A histidine stands out at this site on the target, the ribonuclease P protein component from a Bacteroidota bacterium. It sits in a loop just beyond a largely hydrophobic stretch of strand, on a surface rich in lysine and arginine.

Target sequence: MRQTFRKEERLKSGRVIKMLFSHGNTFLLHPFRVNWISSAGESKYPARVLVGVSKKNIKKASERNHLKRLCREAYRKNKYLLYDYLEGRNINCDFSMIYIGRSKPDYTTVEKKIILLLKRLISELDLQPAENKTL

The starting design, a 75-residue minibinder: MSNEIKILDAIAETSSGNIVRYVVYINKDGKKKRLEKENLKGKSELSEEDKEELREILDYLEDEYGVEYDEKYLQ

Computed backbone of the complex, before any changes:
């Protein structure tokens, strides 16, 4: 799998973002808050992600932007874990990862946590049955 | 029937793999908020590192939802 991160893999629709936060599922894996929604269907890009950093906790914009770049790079390298799962289930996932910590982590820490976050997201998705219209 | 509405039901996980559920309720008048905690997985006593991580999560919940917490939420 290529380790790219194209625009189609970024969650940008205001309507979907509002749905995500109003109706989505939530978990906290320190230092991230994750909101997510899944849906049935095949897609070339089965996941769309929003990366955010809390302004209350990281006040300098340059530091927030740096942290977002670290998160996006770590996601790009490791998203295959999520994609393999989503493709195997024929489902799509829209989700957010919002950094809520106050520290300024290095890349190794960010990557370790994002791998754990993706594995947790897969566990959460696995608790949801596939949609079945025969009932 | 409860006079409370759930506005957050979140499962938090620490680096050591402890899993804690946090639930925020608001009364139907919208004036009173309550935080509830349930330990789901892990040791009954949290390490100091786990407590520091949970403090960061609880500070976030306090800021975002206006709840208050004390030491019992770290146990």
């Amino acid at each position: 799998m290529r380790q790219t991160f194209r625009k189609e893999e970024r969650l940008k629709s205001g309507r979907v973002i509002k749905m995500l936060f109003s109706h989505g599922n939530t978990f906290l894996l320190h230092p991230f808050r994750v909101n997510w929604i899944s849906s049935a269907g095949e897609s070339k890009y089965p996941a769309r992600v929003l990366v955010g950093v809390s302004k209350k906790n990281i006040k300098k914009a340059s530091e927030r932007n740096h942290l977002k770049r670290l998160c996006r790079e770590a996601y790009r390298k490791n998203k295959y874990l999520l994609y393999d799962y989503l493709e195997g289930r024929n489902i799509n996932c829209d989700f957010s990862m919002i950094y809520i910590g106050r520290s300024k982590p290095d890349y190794t820490t960010v990557e370790k946590k994002i791998i754990l976050l993706l594995k947790r997201l897969i566990s959460e998705l696995d608790l949801q049955p596939a949609e079945n219209k025969t009932l | 029937m409860s006079n409370e509405i759930k506005i957050l039901d979140a499962i938090a996980e620490t680096s050591s793999g402890n899993i804690v559920r946090y639930v925020v309720y608001i009364n139907k008048d919208g004036k009173k908020k309550r935080l509830e905690k349930e330990n789901l997985k892990g040791k009954s006593e949290l390490s100091e590192e786990d407590k520091e991580e949970l403090r960061e999560i609880l500070d976030y919940l306090e800021d975002e939802y206006g709840v208050e917490y004390d030491e019992k939420y770290l146990q």

Each candidate makes one mutation in the working design, meaning the best binder so far, and is compared with it. All structures and effects described here come from computation, with no experiment behind them.

## Candidate 1: position 12

Changing alanine 12 to phenylalanine lowers predicted affinity relative to the starting design. The mutation replaces a methyl group on the binder's first strand with a bulky aromatic side chain. Neither version can be placed reliably on the target, so there are no contacts to explain the loss. Ala12 stays.

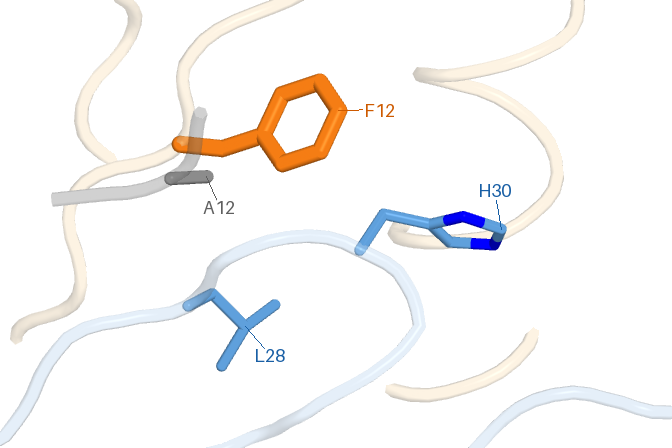
Alanine 12 to phenylalanine, with the old side chain in gray, the new one in orange, and target residues Leu28 and His30 in blue. Each close-up shows one of several predicted models, with close polar atoms joined by dashes; the discussion ignores those that don't recur across predictions.

## Candidate 2: position 57

Mutating isoleucine 57 to histidine is expected to lower binding. A hydrophobic side chain on the binder's first helix becomes a polar ring. The binding arrangement remains uncertain, leaving the cause open, and Ile57 is retained.

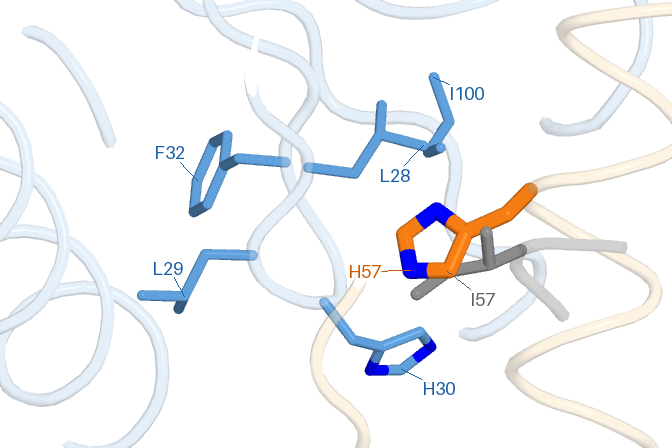
Isoleucine 57 to histidine, with target residues Leu28, Leu29, His30, Phe32 and Ile100.

## Candidate 3: position 63

With aspartate 63 changed to arginine, the modelled complex is about as tight as before. The new arginine, on the first helix, lies near the target's Lys56, where two positive charges would tend to repel. The starting design offers no dependable contacts for comparison, and it remains the working design.

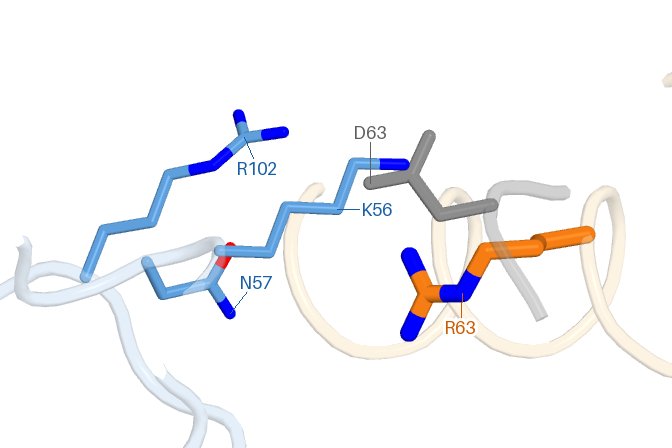
Aspartate 63 to arginine, with target residues Lys56, Asn57 and Arg102.

## Candidate 4: position 42

Consider glycine 42 to leucine. It improves predicted binding and is carried forward. The binder now takes a well-defined position on the target, although its Leu42, in a loop, makes no lasting contact there. Leucine allows fewer backbone conformations than glycine and may steady the binder's fold, but the contacts alone do not explain the gain.

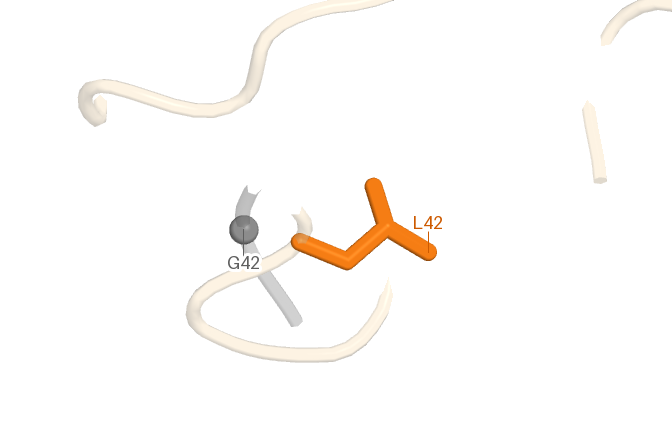
Glycine 42 to leucine, with the two binders superimposed and no target residue close enough to draw.

## Candidate 5: position 61

For leucine 61 to phenylalanine, the computed result is a loss of binding relative to the working design. The binder's Leu61, on the first helix, has no persistent partner on the target, yet with phenylalanine the placement becomes uncertain. The larger ring may disturb packing within the binder. Leu61 stays.

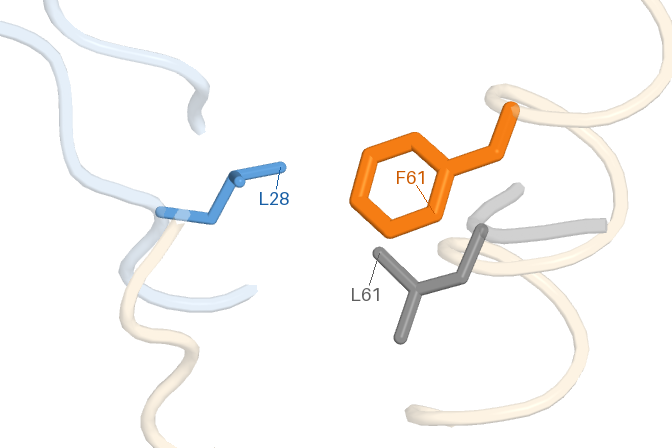
Leucine 61 to phenylalanine, with target residue Leu28.

## Candidate 6: position 63

Changing aspartate 63 to glutamate diminishes predicted affinity. In the working design, Asp63 forms a salt bridge with the target's Lys56, whereas the glutamate variant has no reliable binding arrangement. The charge is the same, so the extra methylene group may be the problem. Even a conservative substitution can carry a cost, and this one is dropped.

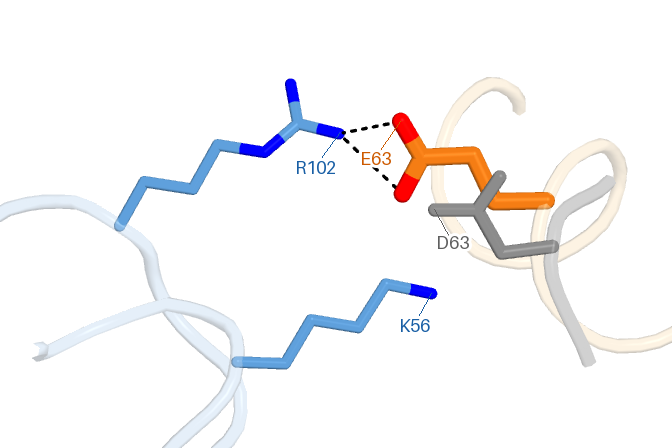
Aspartate 63 to glutamate, with target residues Lys56 and Arg102.

## Candidate 7: position 59

Mutating aspartate 59 to arginine is expected to leave binding about the same. On the binder's helix, Asp59 makes a salt bridge with the target's Arg102. Arginine puts a like charge there, but also packs against Arg102 and hydrogen-bonds to the target's Asn57, while the binder's Glu13 gains contact with the target's Leu29. These changes plausibly cancel, and the working design keeps Asp59.

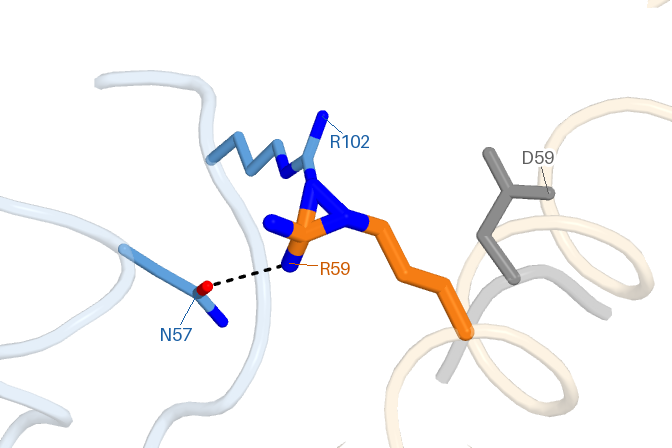
Aspartate 59 to arginine, with target residues Asn57 and Arg102.

## Candidate 8: position 8

With leucine 8 changed to alanine, the complex is predicted to be far looser. Leu8, on the binder's first strand, rests against the target's Thr26 and Phe27. Once it is shortened, the binder has no clear placement, which suggests that this nonpolar bulk helps anchor the strand. The mutation is discarded.

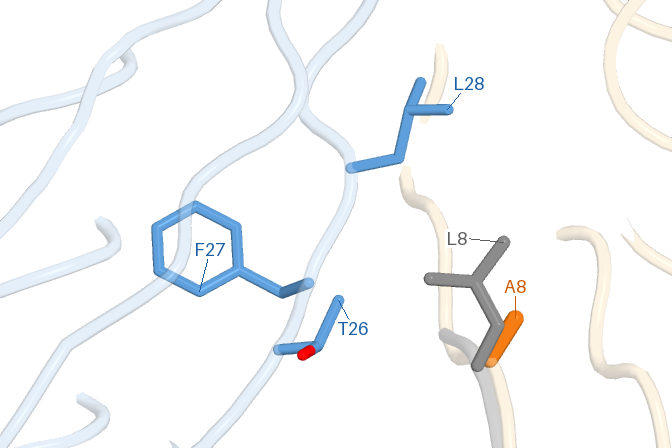
Leucine 8 to alanine, with the binders superimposed beside target residues Thr26, Phe27 and Leu28.

## Candidate 9: position 60

Take tyrosine 60 to leucine. It hurts predicted binding. From the binder's helix, Tyr60 packs against the target's Leu28 and Ile100 and hydrogen-bonds to its Arg33, while the leucine variant cannot be positioned with confidence. Leucine lacks both the broad ring and the hydroxyl, and either loss could matter. Tyr60 stays.

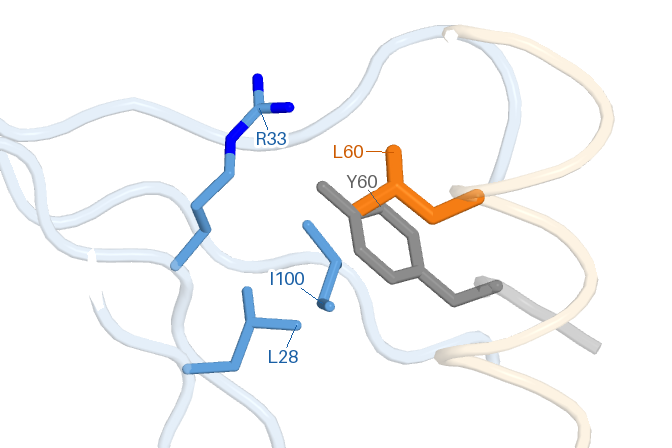
Tyrosine 60 to leucine, with target residues Leu28, Arg33 and Ile100.

## Candidate 10: position 8

For leucine 8 to methionine, the computed result is a large gain in binding, and Met8 joins Leu42 in the working design. Methionine keeps the contacts with the target's Thr26 and Phe27 and also reaches its Leu28 and Arg33. Farther along the strand, the binder's Asp9 gains a backbone hydrogen bond to the target's Arg120, and the binder's Glu13 now lies against the target's Leu116. A longer, unbranched, flexible side chain seems to fit this surface better and help the whole strand settle.

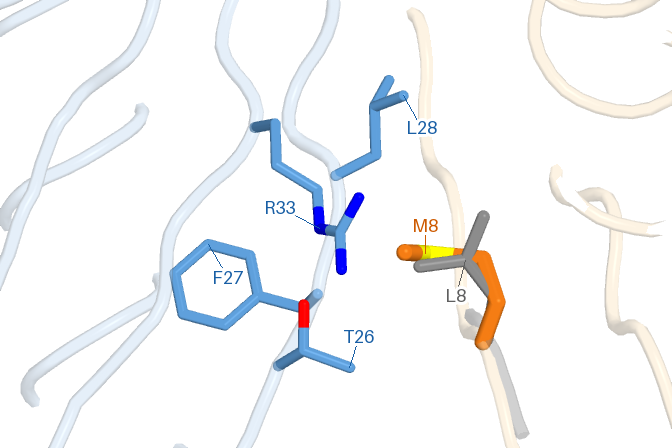
Leucine 8 to methionine, with target residues Thr26, Phe27, Leu28 and Arg33.

## Candidate 11: position 57

Changing isoleucine 57 to glycine reduces predicted affinity. The binder's Ile57 packs against the target's His30, and glycine trades that contact for a backbone hydrogen bond to the same residue. Glycine also tends to destabilize helices. Since histidine fares poorly here too, the position probably suits an aliphatic side chain, and Ile57 is kept.

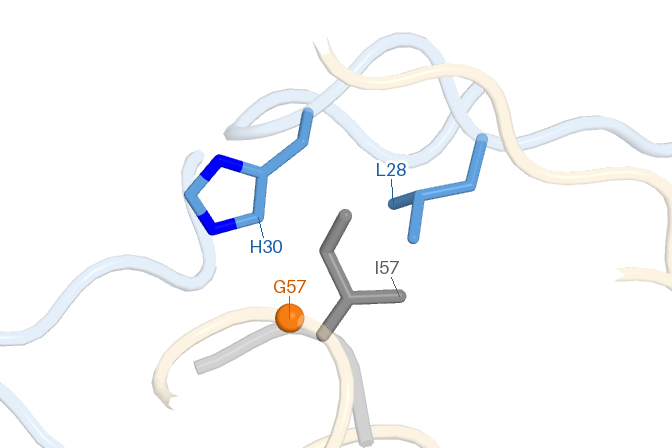
Isoleucine 57 to glycine, with target residues Leu28 and His30.

## Candidate 12: position 55

Mutating arginine 55 to tryptophan is expected to lower binding sharply. Arg55, on the binder's helix, only grazes the target's Arg102, and tryptophan makes no consistent target contact. Elsewhere, the binder's Met8 loses touch with the target's Arg33. These small changes do not readily account for so large a drop. Arg55 stays.

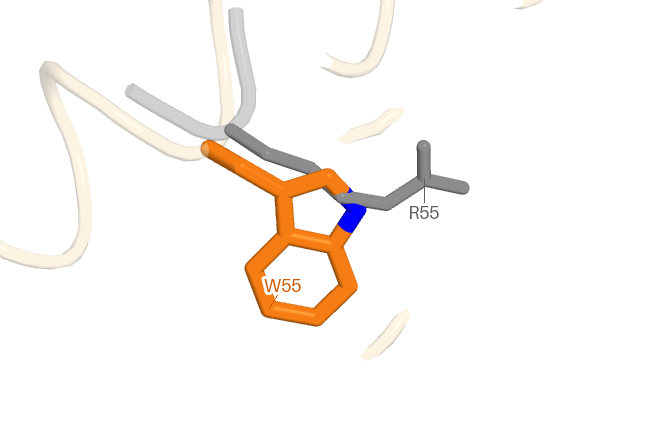
Arginine 55 to tryptophan, with no target residue near enough to show.

## Candidate 13: position 10

With alanine 10 changed to glutamate, the modelled complex is much looser. Ala10, on the binder's first strand, sits against the target's Leu28. Glutamate instead packs against and hydrogen-bonds to the target's Thr26 and forms a salt bridge with its Arg33, and the binder shifts.

In the new arrangement, the binder's Ile11 makes a backbone hydrogen bond to the target's Arg120. The target's Leu28 gains packing from the binder's Ala12 and a backbone pairing with its Glu13. However, the binder's Met8 loses the target's Thr26, Phe27 and Leu28. The new contacts apparently cannot repay the loss of the original fit, so Ala10 remains.

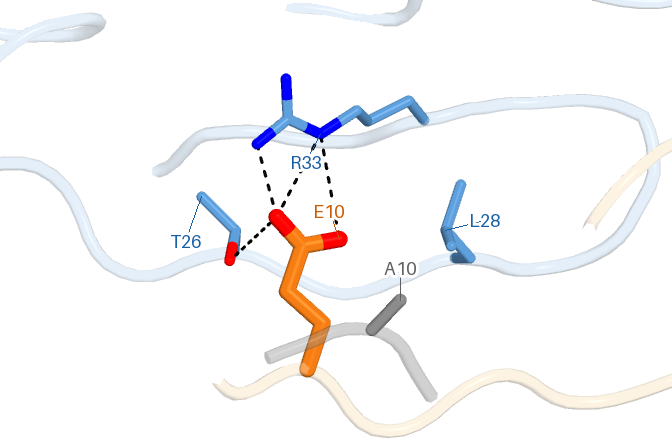
Alanine 10 to glutamate, with the binders superimposed beside target residues Thr26, Leu28 and Arg33.

## Candidate 14: position 55

Now consider arginine 55 to phenylalanine. It greatly weakens predicted binding. Like arginine, phenylalanine merely brushes the target's Arg102, and the contact between the binder's Met8 and the target's Arg33 disappears, as it does with tryptophan. The effect may be indirect, passing through the binder's own structure. The mutation is set aside.

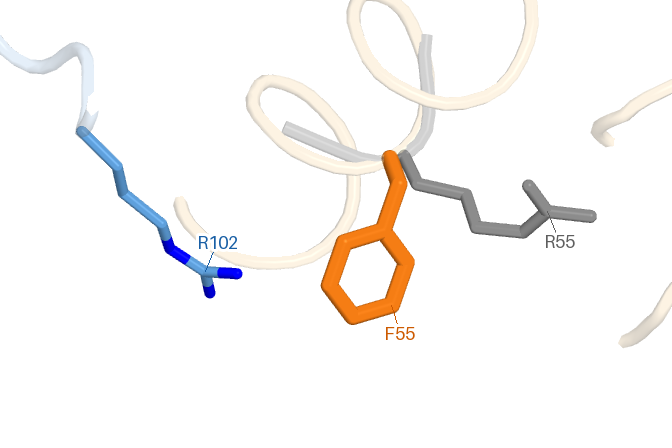
Arginine 55 to phenylalanine, with target residue Arg102.

## Candidate 15: position 55

For arginine 55 to histidine, the computed result is a loss of binding, milder than with the other two rings. Histidine finds no stable partner on the target, and the binder's Glu56 stops packing against the target's His30. All three replacements exchange a flexible, charged side chain for a ring, so Arg55 may help support the helix that presents the contacting residues. It is retained.

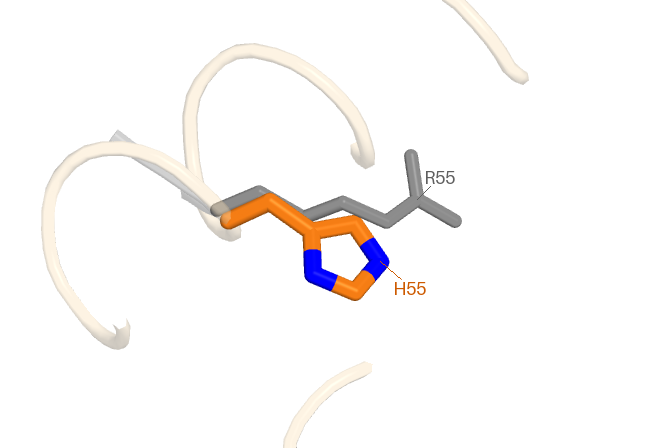
Arginine 55 to histidine, with no target residue within drawing range.

## Candidate 16: position 10

Changing alanine 10 to serine cuts predicted affinity steeply. Both side chains lie against the target's Leu28, so the contacts do not reveal the cause. One reasonable inference is that the added hydroxyl is crowded, or loses water without finding a hydrogen-bond partner on this nonpolar surface. Ala10 stays.

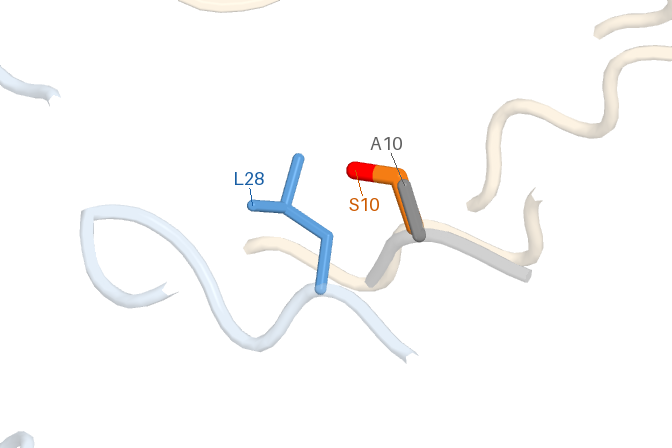
Alanine 10 to serine, with target residue Leu28.

## Candidate 17: position 62

Mutating glutamate 62 to lysine is expected to raise binding, and Lys62 enters the working design. Neither side chain at this helix position holds a contact with the target. Elsewhere, the binder's Ile57 gains packing against the target's Leu28, while the binder's Met8 loses the target's Arg33. Lysine may ease repulsion within a very acidic helix and adjust how it sits. Notice that the Met8 contact with Arg33 is dispensable here, which makes its loss a weak explanation for the results at position 55.

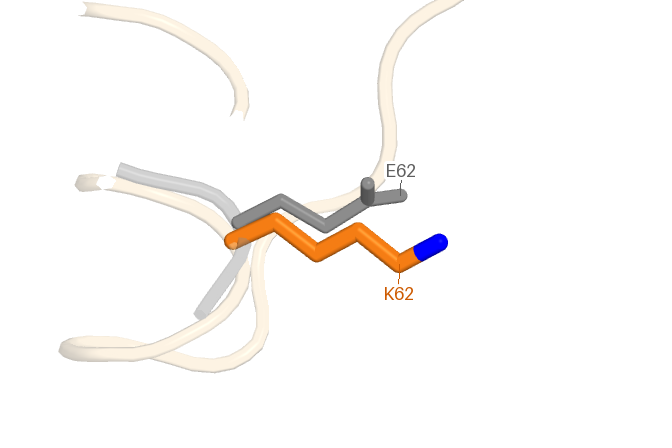
Glutamate 62 to lysine, with no target residue close enough to appear.

## Candidate 18: position 10

With alanine 10 changed to methionine, the complex is predicted to be far looser. Alanine's methyl group meets the target's Leu28, but with methionine no dependable binding arrangement emerges. Methionine is also nonpolar, so its size is the likelier difficulty. The working design is unchanged.

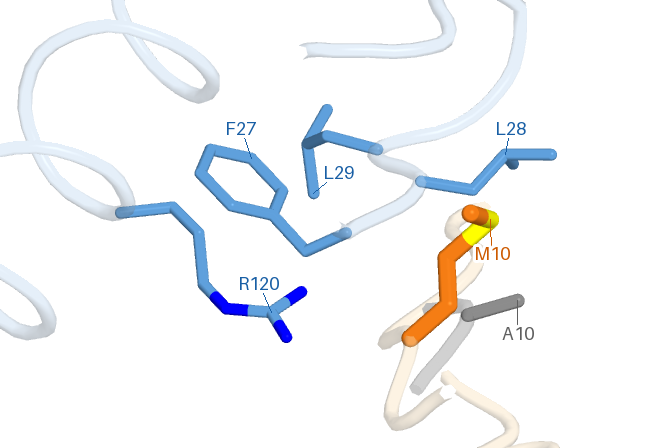
Alanine 10 to methionine, with the binders superimposed beside target residues Phe27, Leu28, Leu29 and Arg120.

## Candidate 19: position 10

Consider alanine 10 to isoleucine. It badly hurts predicted binding and is not kept. Isoleucine generally suits strands, yet alanine's contact with the target's Leu28 gives way to an uncertain placement of the whole binder. Glutamate, serine, methionine and isoleucine differ in chemistry but are all larger than alanine, suggesting room for little more than a methyl group.

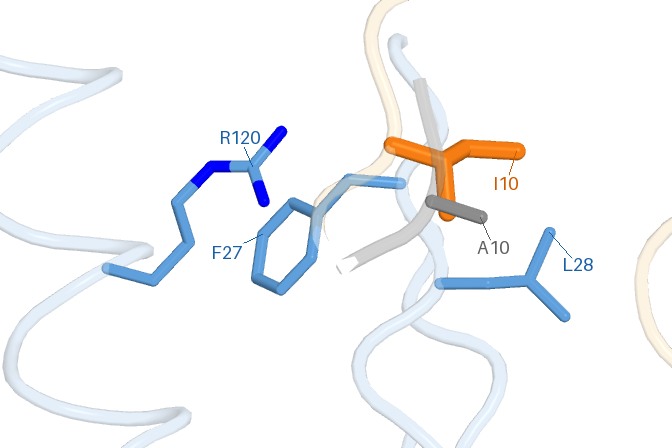
Alanine 10 to isoleucine, with target residues Phe27, Leu28 and Arg120.

## What the target asks of a binder

The best design overall is candidate 17, which combines glycine 42 to leucine, leucine 8 to methionine and glutamate 62 to lysine. It is predicted to bind far better than the starting design, and its interface is modelled with confidence.

Final sequence: MSNEIKIMDAIAETSSGNIVRYVVYINKDGKKKRLEKENLKLKSELSEEDKEELREILDYLKDEYGVEYDEKYLQ

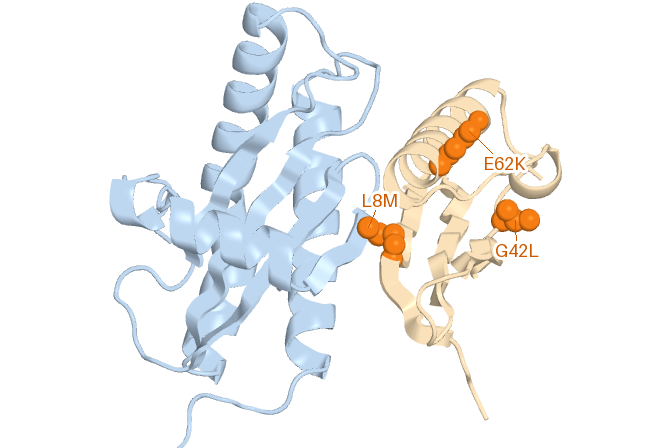
The final complex, with the target in pale blue, the binder in pale orange and the side chains that differ from the start as orange spheres.

The predictions favor a binder that lays a strand along the target's strand. The binder's Asp9 pairs backbone to backbone with the target's Leu28, and its Ile11 does so with the target's Leu28 and His30. Position 8 does best with methionine, a long, flexible hydrophobic side chain covering the target's Thr26, Phe27 and Leu28. Position 10 strongly favors alanine, and Ala12, against the target's His30, is preferred to phenylalanine, though that comparison comes from the uncertain starting complex. The binder's Asp9 and Glu13 also reach the target's helical residues Lys113, Leu116 and Arg120.

On the binder's helix, the predictions favor aliphatic Ile57 against the target's Leu28 and His30, and Tyr60 against its Leu28, Arg33 and Ile100. The binder's Glu53 and Glu56 also engage that histidine. Acidic side chains meet the target's positive charges: the binder's Glu52 and Asp59 pair with Arg102, its Asp63 with Lys56, and its Glu64 with Arg33. Of these acids, only Asp59 and Asp63 are tested, and each accepts arginine with little change in an earlier design, so no single salt bridge is shown to be essential.

The predictions argue against enlarging Ala10, trimming position 8 to alanine, removing the aliphatic side chain at 57, swapping Tyr60 for leucine, or lengthening Asp63 to glutamate. They also reward attention to binder positions with little or no target contact, favoring leucine at 42 and lysine at 62 and disfavoring aromatic rings at 55 and 61.